# Nanobody swaps against a DUF1918 domain-containing protein from a Microthrixaceae bacterium

Target: MASESAPSTFKAHQKVVAAVDLPDVPAGTRGKVMMRTGFSWIRYRVRFDNGVEVPWLDDRHLVAVGEYEAPAEEAGEPTGAGA

Starting nanobody, numbered sequentially: EVKLVESGGGLVQPGGSLRLSCAASGSTVRDYPVGWYRQTPGKQRDLVADIDPDGKTDYGDSVKGRFTISRDNTKNTVYLQMNSLKPEDTAVYYCYGIFEGFKEYWGQGTQVTVSS

A model of the two together, with the target as the first chain:
Amino acid sequence: MASESAPSTFKAHQKVVAAVDLPDVPAGTRGKVMMRTGFSWIRYRVRFDNGVEVPWLDDRHLVAVGEYEAPAEEAGEPTGAGA
Amino acid sequence: EVKLVESGGGLVQPGGSLRLSCAASGSTVRDYPVGWYRQTPGKQRDLVADIDPDGKTDYGDSVKGRFTISRDNTKNTVYLQMNSLKPEDTAVYYCYGIFEGFKEYWGQGTQVTVSS
Repeated sequence: MASESAPSTFKAHQKVVAAVDLPDVPAGTRGKVMMRTGFSWIRYRVRFDNGVEVPWLDDRHLVAVGEYEAPAEEAGEPTGAGA
Repeated sequence: EVKLVESGGGLVQPGGSLRLSCAASGSTVRDYPVGWYRQTPGKQRDLVADIDPDGKTDYGDSVKGRFTISRDNTKNTVYLQMNSLKPEDTAVYYCYGIFEGFKEYWGQGTQVTVSS
């Protein structure tokens, strides 16, 4: 199910989703790329819809809005609260 | 509480070498990305190089092959080895890191001047 698109580079102002829990940002929270930095390894500053801004994120922490898979749909027991 | 202190700057002739050090206190460089920016008067700060906890590095095109970033976790210090220095490398070099809670920290800067 994982996408195999080669470079997962996001554009400035592109809408993204937290792919994992970040400080004060649950996985699944939407946000917008504010800034990019780096050369061969691109890092992003993202402002999330809950008002939290997090620098230094990369494609381990972010996915495109249409590519996010919420973990709650796997459930037997409810183990992840947010998403 | 996190502090980044740069050292190793100075005056050097073209073709020379310098090693900058960024000593961290209040946290560990083992777990967080740290790197170097530089700024000349009237220009924006430019990323020079950085290194993350996994050892992944990134370098600006104008410094690739001449500068090397490295980390010594036992000394809690990040280094920038600068070889084959040119007058256009003259700048204030700032240590920069992202620490616990994705919080940004900057050092005070150290001057590097490349002139004959």

All structures and binding outcomes here are computed rather than measured.

## Aspartate 50 to tyrosine, phenylalanine 102 to methionine

Is predicted binding tighter, looser or the same with these swaps?

About the same, so the parent sequence stays. In CDR2, Tyr50 trades a salt bridge with target Arg43 for packing and a backbone hydrogen bond at Trp41. In CDR3, Met102 reaches less of the target's hydrophobic patch, missing Leu22 and Pro55. Gains and losses may cancel.

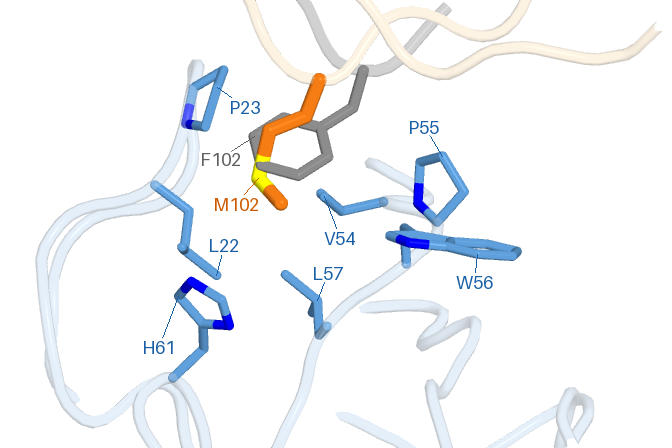
Phenylalanine 102 to methionine near target Leu22, Pro23 and Pro55, with the old side chain gray, the new orange and target residues blue. Dashes in these pictures mark polar contacts in a single prediction; the text counts only contacts that most of the models share.

## Glutamate 104 to leucine

Which way does this swap shift predicted affinity?

Downward. In CDR3, Glu104 forms a salt bridge with target Arg45 and rests against Pro55. The variant cannot be placed reliably, plausibly because leucine leaves that arginine without its charge partner.

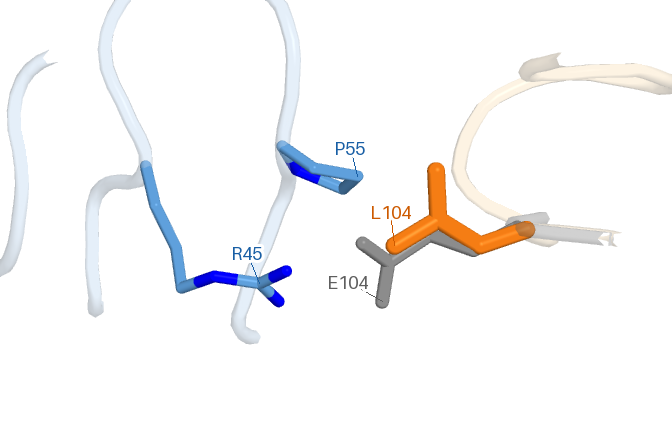
Glutamate 104 to leucine, overlaid on the parent's pose, beside target Arg45 and Pro55.

## Aspartate 58 to leucine, isoleucine 98 to arginine

Would these swaps disrupt binding?

Yes, in the prediction, and the pose becomes uncertain. The binder's Asp58 hydrogen-bonds to the target backbone from Phe39 to Trp41 and pairs with Arg43, which leucine's side chain cannot do. Its Ile98 lies against target Pro55 and Trp56, probably an awkward place for charge. Either swap could be responsible.

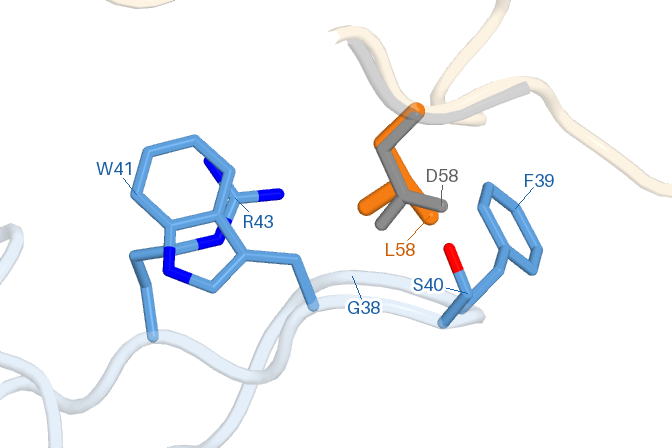
Aspartate 58 to leucine, overlaid on the parent's pose, near target Phe39, Ser40, Trp41 and Arg43.

## Tyrosine 59 to phenylalanine, glutamate 104 to leucine

Does this pair strengthen the binder's hold?

No, modelled binding weakens, with no dependable pose. The binder's Tyr59 only grazes target Phe39. Leu104 again removes the charge facing target Arg45 and is unfavorable alone, making it the likelier cause.

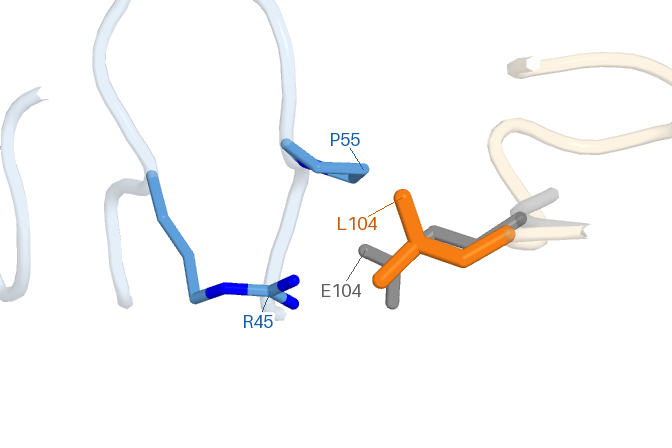
Glutamate 104 to leucine, overlaid on the parent's pose, with target Arg45 and Pro55.

## Lysine 56 to phenylalanine, aspartate 58 to serine, glycine 101 to valine

Would I regret ordering this variant?

Probably; predicted binding worsens and its placement is unclear. In the parent sequence, Lys56 leans on target Trp41 and Gly101 brushes Pro23. Short, neutral serine may fail to sustain Asp58's hydrogen bonds, though the three effects cannot be separated.

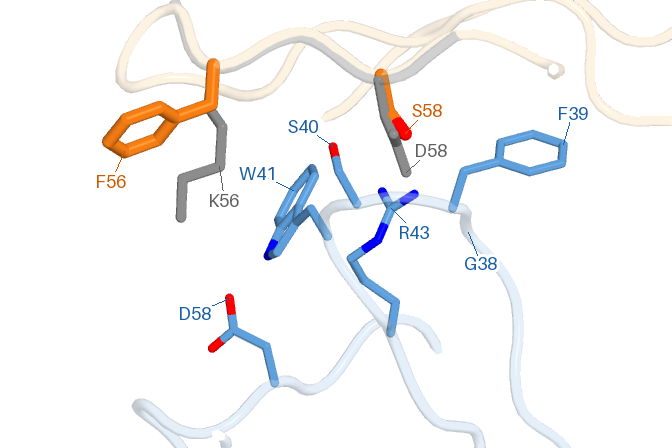
Aspartate 58 to serine and lysine 56 to phenylalanine, overlaid on the parent's pose, near target Phe39, Ser40 and Trp41.

## Proline 33 to lysine

Does this variant gain or lose affinity?

It is predicted to lose affinity. Pro33 in CDR1 sits against target Trp56, whereas the variant has no convincing pose. A long, charged side chain may fit poorly where a compact ring meets the tryptophan.

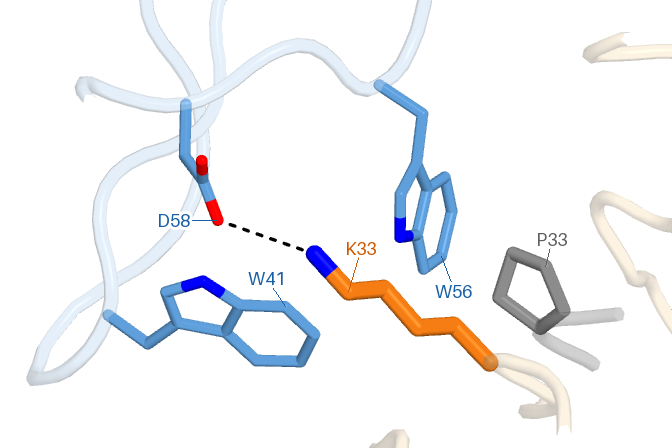
Proline 33 to lysine near target Trp41 and Trp56.

## Aspartate 50 to proline, glycine 101 to leucine

What is the verdict here: tighter, looser or the same?

Tighter, as computed, and this variant becomes the parent sequence. Pro50 gives up the salt bridge to target Arg43 but stays against Trp56, while Leu101 turns a glancing touch with target Pro23 into proper packing. At target Thr37, framework Leu47 gains contact as Tyr37 loses its hydrogen bond. Added nonpolar contact may explain the gain, but neither swap is tested alone.

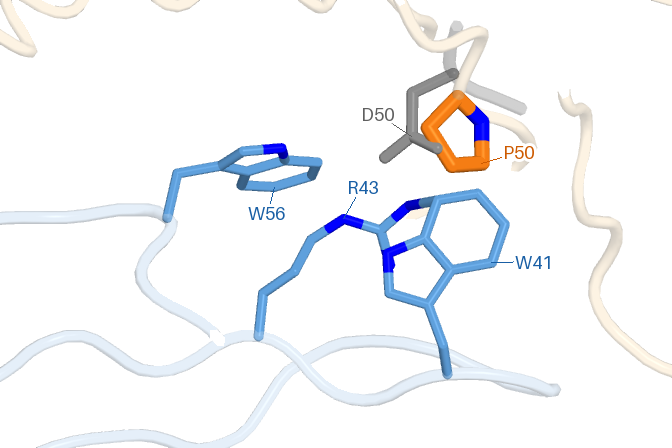
Aspartate 50 to proline among target Trp41, Arg43 and Trp56.

## Aspartate 54 to lysine, isoleucine 98 to phenylalanine, leucine 101 to glycine

In which direction do these swaps move affinity?

Predicted affinity drops. Binder position 54 makes no lasting contact either way. Phe98 loses target Pro55 and only skims Trp56, Gly101 lets go of Pro23, and the binder's Glu104 slips off Pro55. Thinner CDR3 packing is a plausible cause.

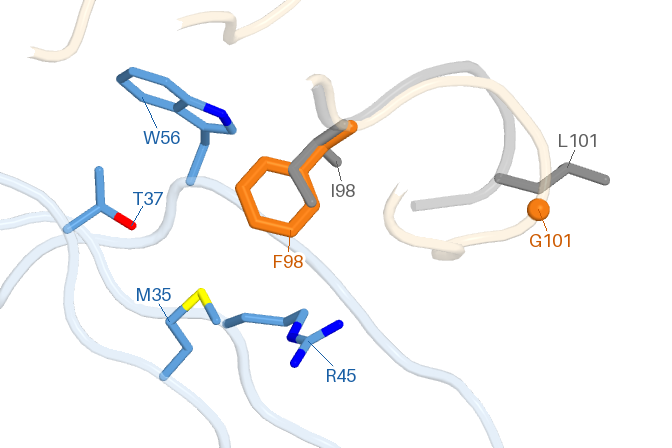
Isoleucine 98 to phenylalanine and leucine 101 to glycine, with the parent overlaid on the new pose, near target Arg45 and Trp56.

## Aspartate 58 to glutamate, isoleucine 98 to arginine, leucine 101 to proline

Would this combination disturb binding?

Yes, severely in the model, leaving no trustworthy pose. Glu58 keeps the charge but may be too long for the hydrogen bonds around target Ser40. The other swaps replace the side chains resting on target Pro55, Trp56 and Pro23, so the cause remains unresolved.

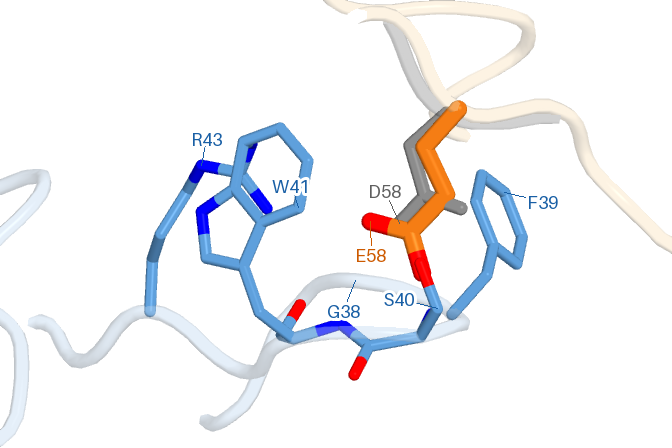
Aspartate 58 to glutamate, overlaid on the parent's pose, beside target Phe39, Ser40 and Trp41.

## Tyrosine 59 to histidine

Does this swap firm up the binder's grip?

No, predicted binding stays roughly level, and the parent sequence is retained. Both rings just graze target Phe39, suggesting that this CDR2 position contributes little.

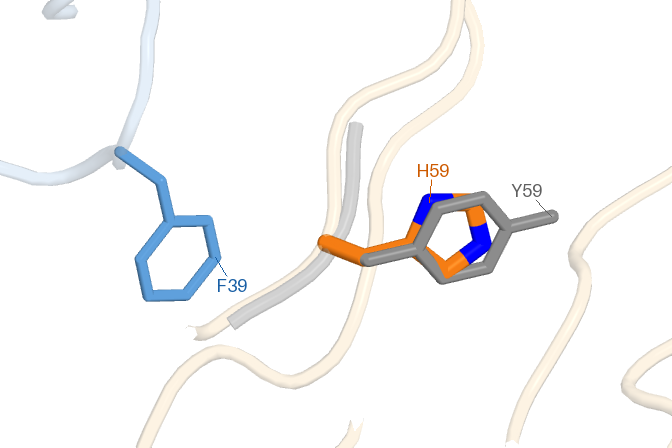
Tyrosine 59 to histidine beside target Phe39.

## Proline 50 to aspartate, isoleucine 98 to lysine

Is this an order I would regret?

Probably; computed binding is much worse and the pose is unresolved. Both swaps put charge where nonpolar binder residues meet target Trp56. The starting nanobody accommodates Asp50, so suspicion falls more on Lys98, without proof.

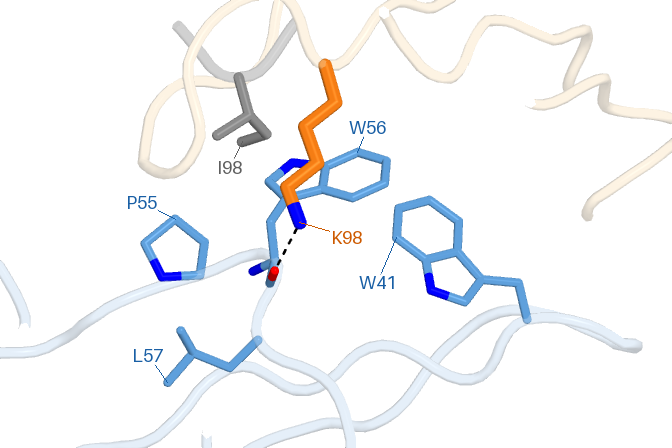
Isoleucine 98 to lysine near target Pro55 and Trp56.

## Aspartate 58 to leucine

Is affinity gained or lost with this swap alone?

Predicted affinity falls sharply, and the binder has no reliable placement. Asp58 hydrogen-bonds to the backbone of target Phe39 and Ser40 and to the Ser40 side chain. Leucine is similar in size but nonpolar, which suggests those bonds anchor the binder.

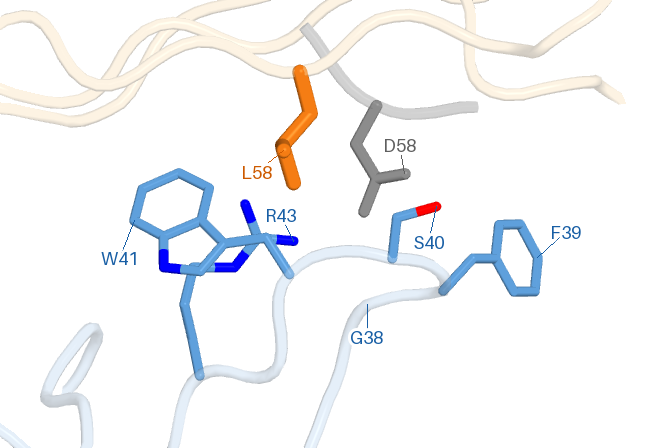
Aspartate 58 to leucine, overlaid on the parent's pose, facing target Phe39, Ser40 and Trp41.

## Proline 53 to tyrosine

Does this swap make binding tighter, looser or no different?

Tighter, by prediction, and Tyr53 joins the parent sequence. Pro53 in CDR2 makes no sustained contact, whereas tyrosine reaches target Trp56. The binder's Asp52 also gains a hydrogen bond to Trp56, and Pro50 now meets target Trp41. Fuller coverage of the tryptophans seems to outweigh binder Lys56 nearing the like-charged target Arg43.

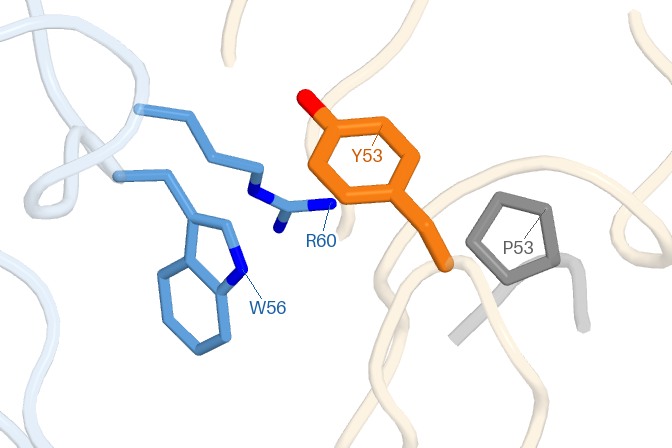
Proline 53 to tyrosine near target Trp56 and Arg60.

## Tyrosine 59 to phenylalanine, isoleucine 98 to valine, phenylalanine 102 to arginine

Where do these swaps send affinity?

Steeply downward, in the model. Phe59 and Val98 preserve their predecessors' contacts. Arg102 keeps target Pro23 and gains a salt bridge to Asp24, but abandons Leu22, Val54, Pro55, Leu57 and His61. Leaving that largely hydrophobic patch is the likeliest cause, though the swap is not isolated.

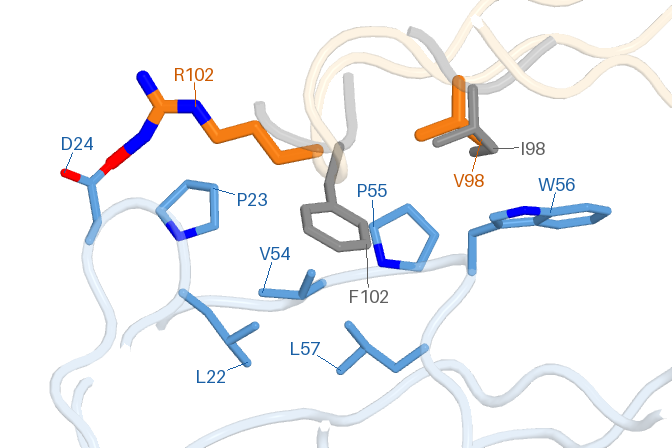
Phenylalanine 102 to arginine and isoleucine 98 to valine near target Pro23, Asp24, Pro55 and Trp56.

## Tyrosine 32 to arginine, glutamate 100 to proline, lysine 103 to arginine

Would these swaps disrupt the interaction?

No, they enhance predicted binding, and all enter the parent sequence. None of these CDR1 and CDR3 positions touches the target consistently, before or after, so the contacts do not explain the gain.

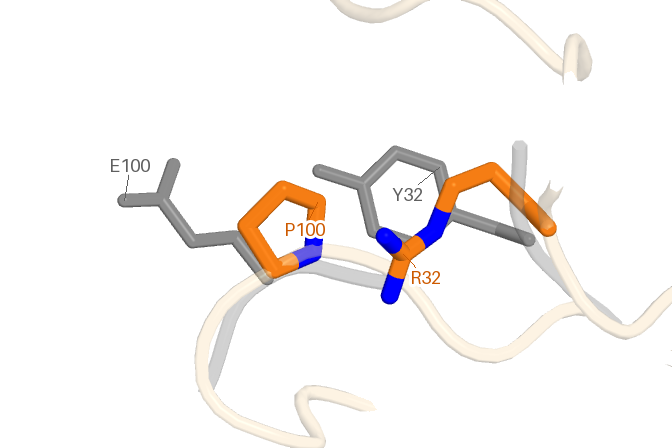
Tyrosine 32 to arginine and glutamate 100 to proline, with the parent overlaid on the new pose and no target residue close enough to draw.

## Proline 33 to lysine in the updated parent sequence

Does this swap strengthen binding now?

No, predicted binding is far weaker, again without a credible pose. The binder's Pro33 still rests on target Trp56, and lysine appears unsuited to that spot in either background.

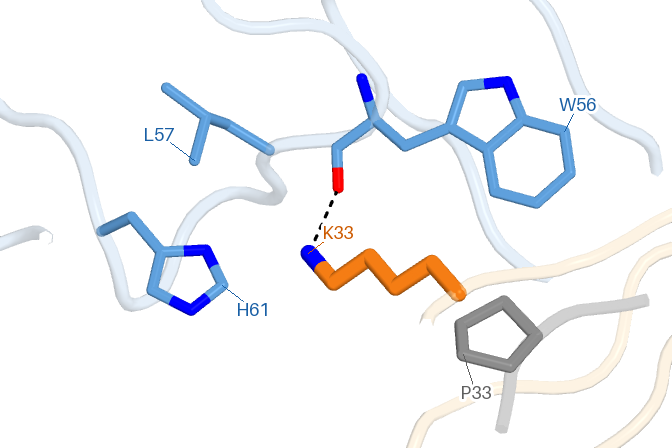
Proline 33 to lysine near target Trp56, Leu57 and His61.

## What this target wants from a binder

The best design overall: EVKLVESGGGLVQPGGSLRLSCAASGSTVRDRPVGWYRQTPGKQRDLVAPIDYDGKTDYGDSVKGRFTISRDNTKNTVYLQMNSLKPEDTAVYYCYGIFPLFREYWGQGTQVTVSS

It carries Arg32, Pro50, Tyr53, Pro100, Leu101 and Arg103. Its predicted binding is far better than the starting nanobody's, with moderate confidence in the modelled interface.

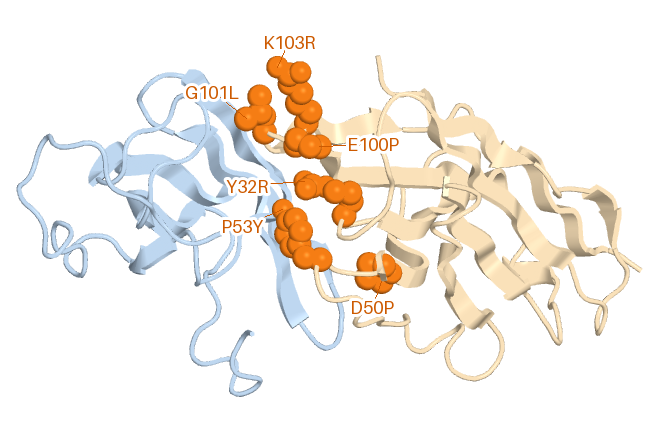
The final complex, with the target pale blue, the binder pale orange and side chains that differ from the start as orange spheres.

The predictions favor surrounding target Trp56 with rings and nonpolar side chains: the binder's Pro33, Pro50, Tyr53, Tyr96 and Ile98. They also favor a large hydrophobic residue such as Phe102 on the patch around target Leu22, Val54 and Leu57, with Leu101 against Pro23.

Two binder acids appear worth keeping: Asp58 for the target's Phe39–Ser40 loop and Glu104 for Arg45. The Asp50 salt bridge looks dispensable, and position 59 tolerates histidine.

The predictions argue against leucine at binder positions 58 or 104 and lysine at 33. Positive charge at 98 or 102 and phenylalanine at 98 also look unfavorable, although they are seen only alongside other swaps.